The target was a cupin type-2 domain-containing protein from Microbacteriaceae, and the sequence shown may be only one domain of it.

Target sequence: MRVLPTGSGPAHQAPFPNGPRAEVLADEQSAGGQLAAAYVTIPVGGNMPEHAHGESTALVVPFTGELLIRSGGHEEKVAPGVVVLLDQGERVSVSNETSQPVSMLGVFAPAGFIGALASWPTSTAQDAAPNPPGRYPAAPARK

The binder was a nanobody, numbered here simply by position along the chain.

Starting design: EVQLVESGGGVVQPGGSLRLSCVASRIILSDSNMAWYRQTPGNQRDWLATIDGNGNAWYADSVKGRFTVSRDNAKNTVYLQMNSLRPEDTALYYCRDAFGSYWGQGTLVTVSS

In silico complex, binder last:
């Protein structure tokens, strides 16, 4: 059993303005390629443009705020309390049309899609530690 | 299925120039955020530049002012113009969709003095 706290993993910033930020919680090595997970934040006015997840099925768990998810000409507004399952090869976009940052947990099985997020430039220590949601305190200091 | 093919690499002297090409198949490039990366042996791929569907571009500090990314949607192609090349620019160069899930074979650039 491994406990993987948020706020302590590597952070990656999509290399365009108002792009999402991804904190890798479980990478390709964490579970032998079987699954990976990332905590993703979309700033005000930001989006994840239309994409698929390669060979991965994706599970999206809204964490804070309301996401606007589009797939196949349909759109859904989703907030904490549901889980969104995205099939292999399904093309999807996610937008933040709200006035606050939104966040979600992404789980990818098999793990391969995590490589796209992990290829984004790493954030500085200041950028890598954005304010966590007010309901989820930062991990305790260690020493 | 979807393939991105990099080309235009070669051997050049320091201070020289090269233009790399990235040709996409089976996607509409005009709707994509395309990015260039490079990799040296034993290291992670480093991001260099991104161009969005509207032609806005952003660069890593290491290449800003020397490299220019552009696109030709009619040819479904993205370019990386590399000027003032230095030996440390020697690497395997890749393009990809910023949200894509695979890497191509890349194109090798060697800057030798």
């Amino acid at each position: 059993m491994r406990v993987l706290p948020t706020g302590s993993g590597p952070a990656h910033q999509a290399p365009f303005p108002n792009g999402p930020r991804a904190e890798v919680l479980a990478d390709e090595q964490s579970a032998g390629g079987q699954l990976a997970a990332a905590y993703v934040t979309i700033p005000v006015g930001g989006n994840m443009p239309e994409h698929a997840h390669g060979e991965s099925t994706a599970l999206v768990v809204p964490f804070t705020g309301e996401l606007l998810i589009r797939s196949g000409g349909h759109e859904e507004k989703v907030a904490p309390g549901v889980v969104v399952l995205l099939d292999q090869g399904e093309r999807v976009s996610v937008s933040n049309e709200t006035s606050q940052p939104v966040s979600m947990l992404g789980v990818f099985a098999p793990a391969g899609f995590i490589g796209a997020l992990a290829s984004w430039p790493t954030s500085t220590a200041q950028d890598a530690a954005p304010n966590p949601p007010g309901r989820y305190p930062a991990a305790p200091a260690r020493k | 299925e979807v393939q991105l093919v990099e080309s235009g690499g070669g051997v050049v002297q320091p201070g020289g120039s090269l233009r790399l090409s990235c040709v996409a198949s089976r996607i509409i490039l005009s709707d994509s955020n395309m990015a260039w990366y490079r990799q040296t042996p034993g290291n992670q791929r480093d991001w260099l530049a991104t161009i969005d569907g509207n032609g806005n571009a952003w660069y890593a500090d290491s290449v800003k002012g020397r490299f220019t990314v552009s696109r030709d949607n009619a040819k479904n192609t993205v370019y990386l113009q590399m000027n003032s090349l230095r030996p440390e620019d020697t690497a395997l160069y890749y393009c990809r969709d910023a949200f894509g899930s695979y890497w191509g074979q890349g194109t090798l650039v060697t800057v030798s003095s």

Nothing here was measured: the structures were predicted, and a computational model judged from those predicted interfaces how each change affected binding.

## Variant 1: Phe99 and Ser101

We began in CDR3, with the starting design as the current lead. With tyrosine in place of Phe99 and threonine in place of Ser101, the binder was predicted to bind the target just as tightly. The lead stayed as it was. Phe99 had packed against the target's Phe16, Met48, Pro49, His51 and Trp120, and Tyr99 kept all five contacts. Ser101 had only grazed the target, while Thr101 rested on its Phe113. The preserved aromatic contacts probably explain the small effect.

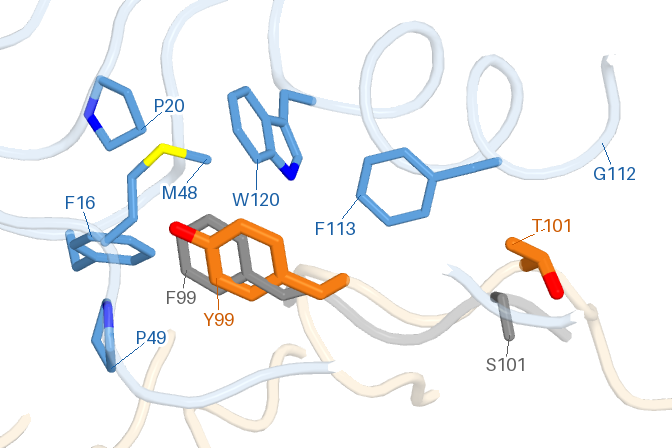
Tyrosine in place of Phe99 and threonine in place of Ser101, near the target's Phe16, Met48, Phe113 and Trp120, with old side chains gray, new ones orange and target residues blue. These views use one predicted model apiece and draw its polar contacts as dashes; the text follows the consensus of the predictions, so the two can differ.

## Variant 2: Phe99

The variant with tryptophan in place of Phe99 was predicted to lose affinity, so the current lead was kept. The same five target residues surrounded the original phenylalanine, but the model could not settle on a reliable position for Trp99. Tryptophan is larger than phenylalanine, and its bulk may have been hard to accommodate here.

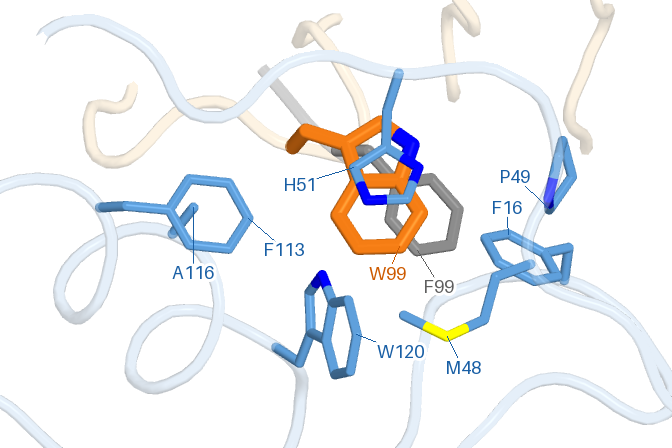
Tryptophan in place of Phe99, with the target's Phe16, Met48, Pro49, His51 and Trp120 among the residues drawn.

## Variant 3: Asn33

Next came CDR1. With tyrosine in place of Asn33, the variant's engagement with the target was predicted to intensify, and by a large margin. It became the current lead, so Tyr33 was carried forward. Asn33 had touched only the target's Phe16, whereas Tyr33 reached both Phe16 and Pro49. A likely reason is that an aromatic ring offers these two nonpolar residues more surface than a small polar side chain does.

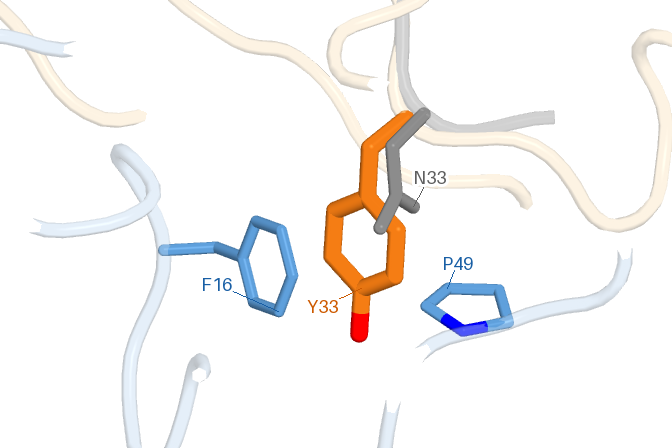
Tyrosine in place of Asn33, beside the target's Phe16 and Pro49.

## Variant 4: Trp58 and Tyr102

With phenylalanine in place of Trp58 in CDR2 and asparagine in place of Tyr102 in CDR3, the binder was predicted to bind the target less tightly. The Tyr33 lead stood. Phe58 still met the target's Phe16 and Pro17, as Trp58 had. Tyr102 had packed against Gly54 and hydrogen-bonded to the backbone of Glu55, and Asn102 held neither contact steadily. That loss may have mattered, but so may the smaller ring at position 58, and this pair cannot separate them.

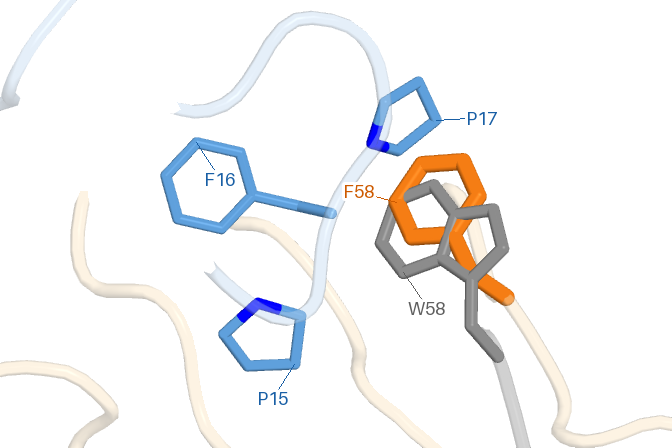
Phenylalanine in place of Trp58, near the target's Pro15, Phe16 and Pro17.

## Variant 5: Tyr102

The variant with tryptophan in place of Tyr102 was predicted to keep its affinity, and the current lead was unchanged. Yet Trp102 lost the contacts with the target's Gly54 and Glu55, and the binder's Tyr37 no longer packed against Ser119. So losing Tyr102's contacts need not be costly in the model, at least when a large aromatic side chain takes its place. The contacts do not show what made up for them.

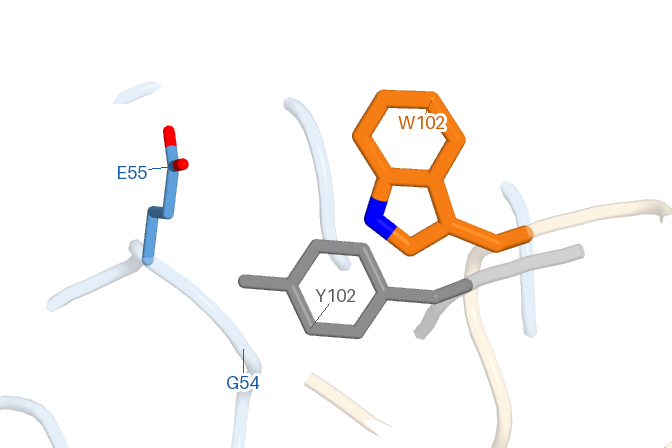
Tryptophan in place of Tyr102, near the target's Gly54 and Glu55.

## Variant 6: Tyr33 and Phe99

With valine in place of Tyr33 and alanine in place of Phe99, the variant's engagement with the target was predicted to fade. The lead remained. Val33 kept Phe16 but lost Pro49. In the current lead, Phe99 also touched the target's Pro20, and of its six partners Ala99 retained only Met48 and His51. Tyr37 gained a hydrogen bond to the backbone of Ser119. Two smaller side chains probably left less nonpolar contact, though the share owed to each is unknown.

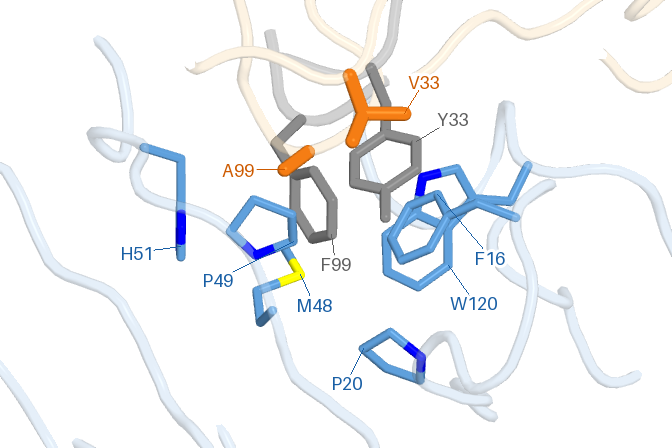
Valine in place of Tyr33 and alanine in place of Phe99, near the target's Phe16, Pro49, His51 and Trp120.

## Variant 7: Ser101

With isoleucine in place of Ser101, the binder was predicted to bind the target just as tightly, and the lead did not change. Ser101 had hydrogen-bonded to the backbone of the target's Gly54. Ile101 instead packed against Phe113 and Ala116, while Phe99 let go of Pro20. Gaining nonpolar contact may have roughly offset the lost hydrogen bond.

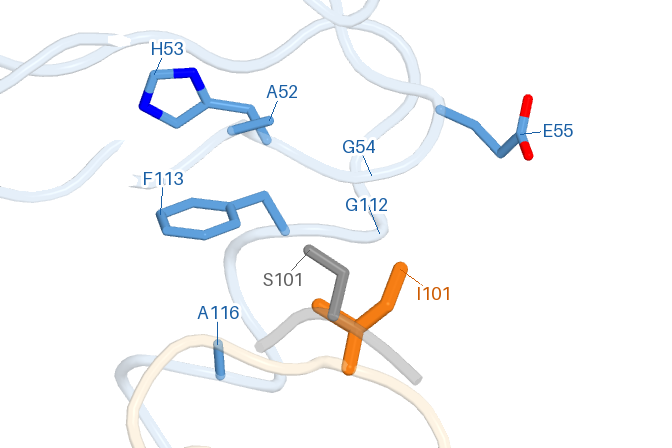
Isoleucine in place of Ser101, near the target's Gly54, Phe113 and Ala116.

## Variant 8: Tyr33

Back in CDR1, the variant with leucine in place of Tyr33 was predicted to lose affinity, and Tyr33 stayed in the lead. Leu33 still met the target's Phe16 but not Pro49, and Phe99 lost its contact with Pro20. Leucine is nonpolar but has no ring, so it probably covered less of this patch than tyrosine.

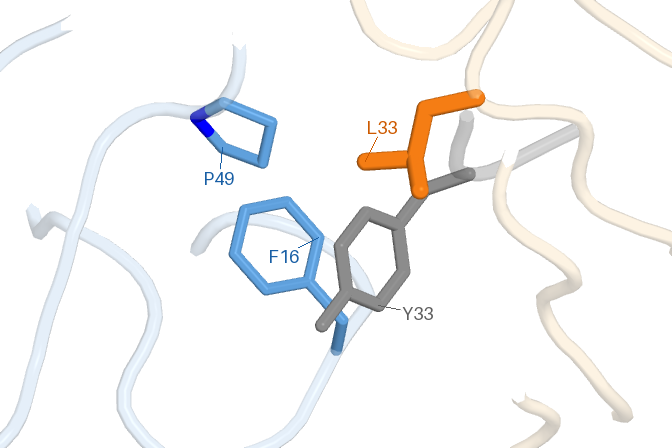
Leucine in place of Tyr33, beside the target's Phe16 and Pro49.

## Variant 9: Phe99

With isoleucine in place of Phe99, the variant's engagement with the target was predicted to remain steady. The current lead was retained. Ile99 gave up Pro20, but kept the other five partners, added Phe113, and made a backbone hydrogen bond to Trp120. Nearby, Ala98 gained Phe16 and Ser101 hydrogen-bonded to the backbone of Ala52, while Thr50 stopped packing against Pro15. A sizeable nonpolar side chain, even without a ring, seemed enough here.

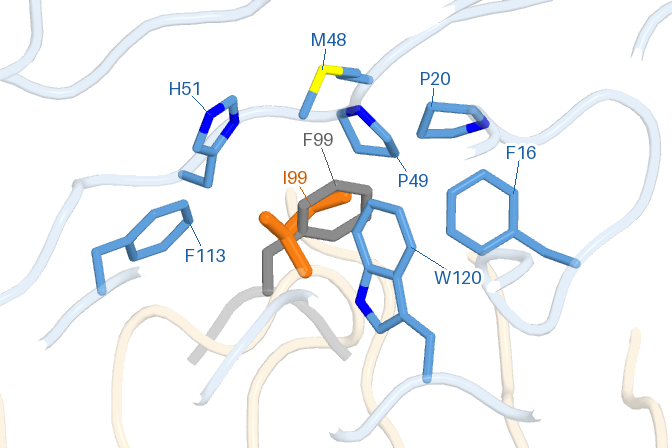
Isoleucine in place of Phe99, near the target's Phe16, Met48, Phe113 and Trp120.

## Variant 10: Phe99

With serine in place of Phe99, the binder was predicted to bind the target far less tightly, and the lead was kept. Only the contact with Met48 survived at this position. Ala98 picked up Phe16 and Ser101 picked up Phe113, but Trp58 lost Phe16. Serine is small and polar, a likely poor substitute among the target's largely nonpolar side chains.

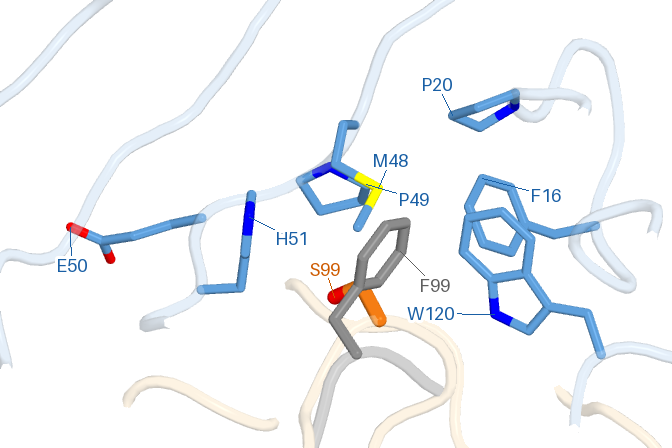
Serine in place of Phe99, near the target's Phe16, Met48, Pro49 and Trp120.

## Variant 11: Arg96

Still in CDR3, the variant with isoleucine in place of Arg96 was predicted to lose affinity, leaving the lead as it was. Arg96 had packed against the target's Ala116 and hydrogen-bonded to Ser119, and Ile96 held no steady contact. Tyr37 gained a hydrogen bond to the backbone of Ser119, apparently without making up the difference. Isoleucine's side chain cannot form hydrogen bonds, which probably contributed.

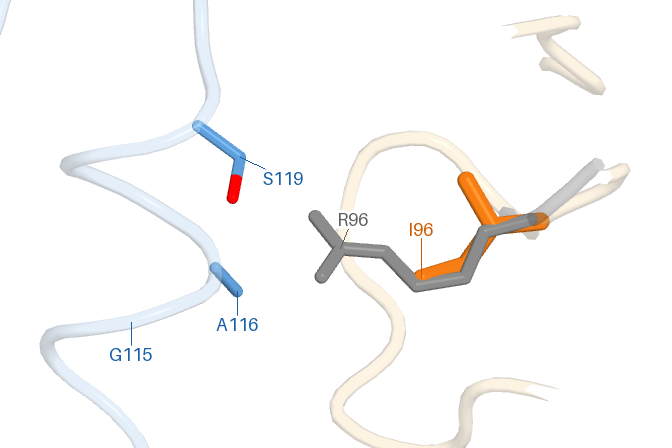
Isoleucine in place of Arg96, near the target's Gly115, Ala116 and Ser119.

## Variant 12: Asp31 and Thr50

With leucine in place of Asp31 in CDR1 and asparagine in place of Thr50 in CDR2, the variant's engagement with the target was predicted to fade severely. Neither substitution was carried forward. Asp31 had merely brushed Pro49, while Thr50 had packed against Pro15 and hydrogen-bonded to its backbone. The model placed neither new side chain with confidence, so the cause is unclear and cannot be assigned to one substitution.

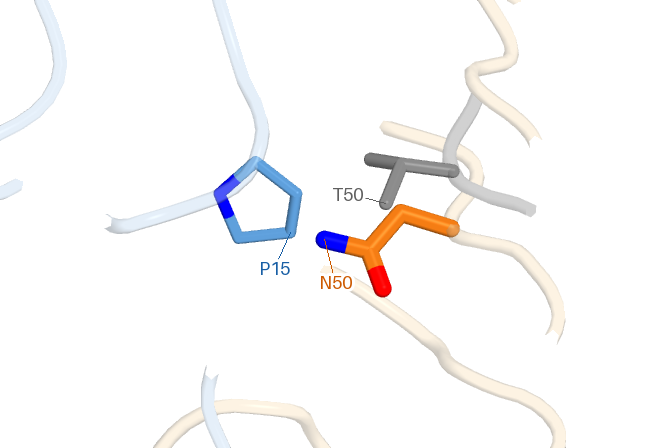
Asparagine in place of Thr50, beside the target's Pro15.

## Variant 13: Tyr33

With phenylalanine in place of Tyr33, the binder was predicted to bind the target far less tightly, and Tyr33 stayed. Phe33 kept both Phe16 and Pro49, so the listed contacts do not explain the drop. The substitution removes only the tyrosine's hydroxyl group, which suggests that this polar group matters in a way the contacts do not capture.

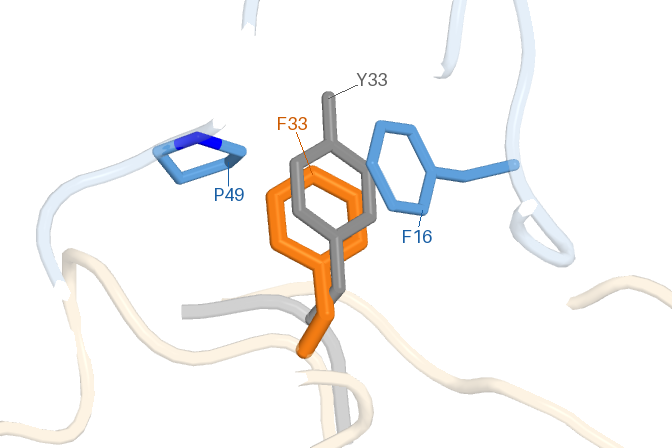
Phenylalanine in place of Tyr33, beside the target's Phe16 and Pro49.

## Variant 14: Tyr33 and Tyr102

The variant with phenylalanine in place of both Tyr33 and Tyr102 was predicted to lose a great deal of affinity, and the lead held. Phe33 again kept its two contacts. Phe102 lost those with Gly54 and Glu55, while Tyr37 gained a hydrogen bond to the backbone of Ser119. The change at position 33 had already brought a large predicted loss alone, so what Phe102 added cannot be told.

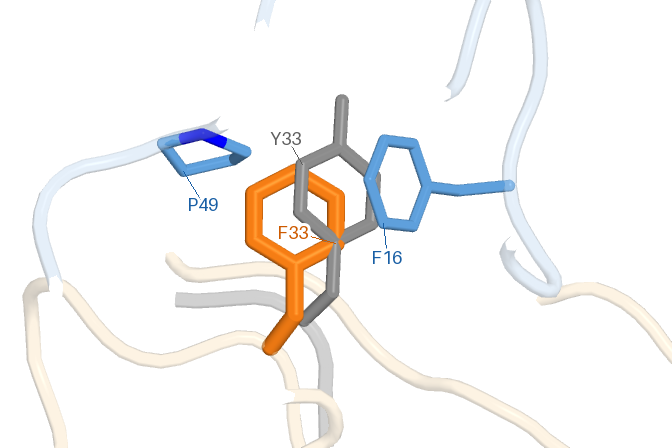
Phenylalanine in place of Tyr33, beside the target's Phe16 and Pro49.

## Variant 15: Tyr33

With tryptophan in place of Tyr33, the variant's engagement with the target was predicted to fade, again by a large margin. The current lead stayed in place. Trp33 still met Phe16 and Pro49, and Phe99 exchanged Pro20 for Phe113. The contacts again give no clear reason, though tryptophan, like phenylalanine, lacks tyrosine's hydroxyl and is also bulkier.

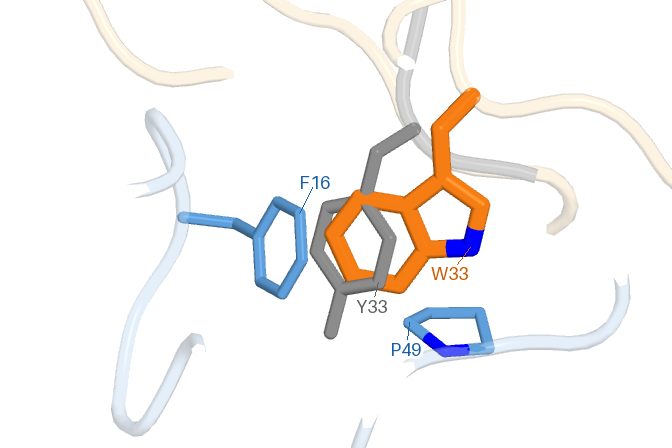
Tryptophan in place of Tyr33, beside the target's Phe16 and Pro49.

## Variant 16: Ala98 and Ser101

With leucine in place of Ala98 and proline in place of Ser101, both in CDR3, the binder was predicted to bind the target far more tightly. Both substitutions joined Tyr33 in the new current lead. Leu98 kept the backbone hydrogen bond to Trp120 and added packing against Pro15, Phe16 and Trp120. Pro101 gave up the hydrogen bond to Gly54 for contact with Phe113. Around them, Tyr37 gained a hydrogen bond to the backbone of Ser119, Thr50 moved its packing from Pro15 to Phe16, and Arg96 packed against Ser119 instead of hydrogen-bonding to it. Leucine's larger nonpolar surface probably helped, but the two substitutions were never separated.

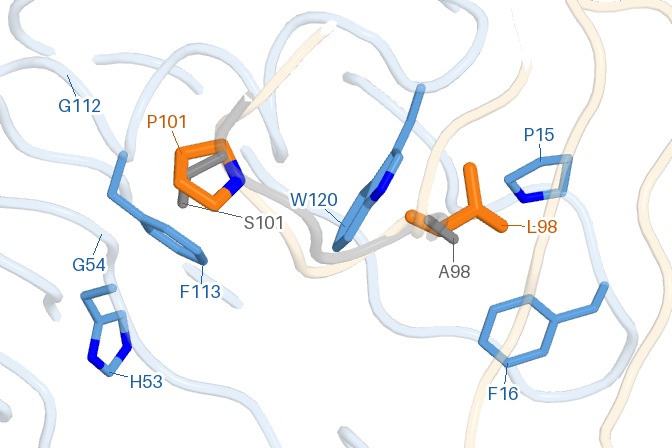
Leucine in place of Ala98 and proline in place of Ser101, near the target's Pro15, Phe16, Phe113 and Trp120.

## Variant 17: Ile28

The variant with leucine in place of Ile28, in CDR1, was predicted to keep its affinity, and the lead was unchanged. Neither side chain made steady contact with the target. The two are also similar in size and both nonpolar, so a small effect is unsurprising.

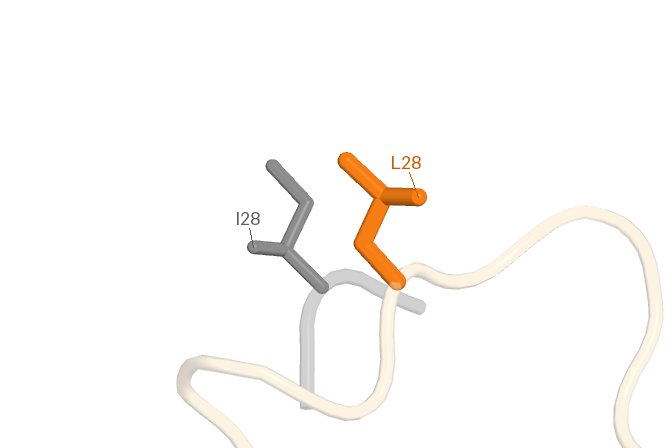
Leucine in place of Ile28, with no target residue close enough to be drawn.

## Variant 18: Thr50

With serine in place of Thr50, the variant's engagement with the target was predicted to remain steady, and Thr50 was kept. Ser50 preserved the hydrogen bond to the backbone of Pro15 but lost the packing against Phe16. Serine retains threonine's hydroxyl, and that shared polar group probably matters more here than the extra methyl.

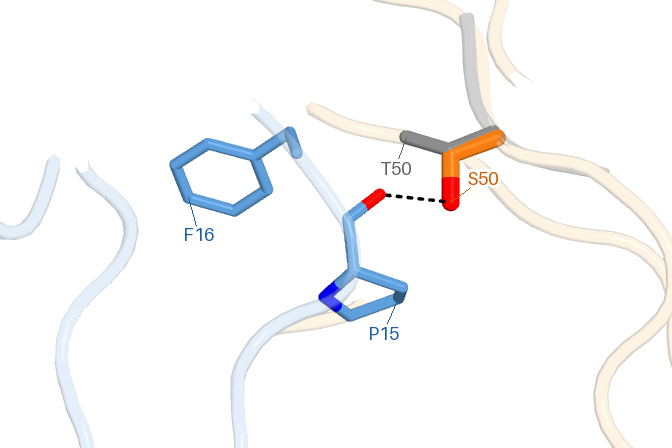
Serine in place of Thr50, near the target's Pro15 and Phe16.

## The final design

The overall best was the lead from variant 16, carrying tyrosine in place of Asn33, leucine in place of Ala98 and proline in place of Ser101. It was predicted to bind far more tightly than the starting design, through a confidently modelled interface.

Final design: EVQLVESGGGVVQPGGSLRLSCVASRIILSDSYMAWYRQTPGNQRDWLATIDGNGNAWYADSVKGRFTVSRDNAKNTVYLQMNSLRPEDTALYYCRDLFGPYWGQGTLVTVSS

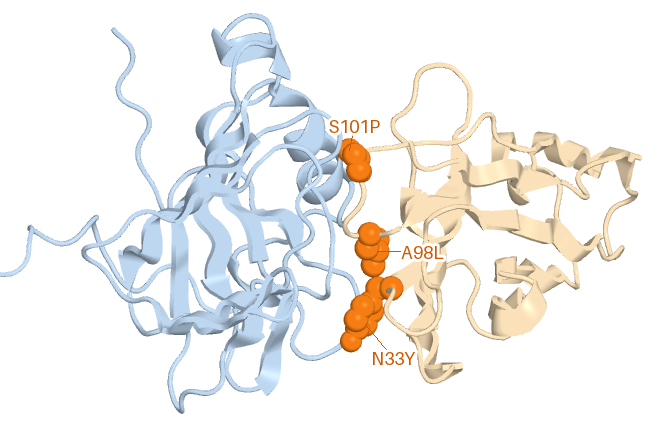
The whole final complex, with the target pale blue, the binder pale orange and the side chains that differ from the start shown as orange spheres.

## What this target wants from a binder

The predictions favored nonpolar side chains against the target's Phe16, Pro49 and Trp120, with a few polar groups in particular places.

Position 33 favored tyrosine specifically. Asparagine, leucine, phenylalanine and tryptophan all fared worse, so neither a ring nor a polar group seemed sufficient alone. Position 99 favored a sizeable nonpolar side chain: phenylalanine and isoleucine did about equally well, and tyrosine held up alongside a change at 101. Tryptophan and serine are best avoided there, and probably alanine, though it was tried only with a change at 33.

Leucine at 98 and proline at 101 were favored as a pair. Isoleucine at 101 alone brought no gain, which hints at leucine's importance without proving it. Position 50 favored a small hydroxyl-bearing side chain, threonine or serine, while asparagine is suspect. Arginine at 96 was favored over isoleucine. Trp58 is worth keeping, though its replacement was never tested alone. Position 102 tolerated tryptophan, and its other changes came in pairs. Tyr37, Trp47 and Trp103 also touched the target, but were never varied.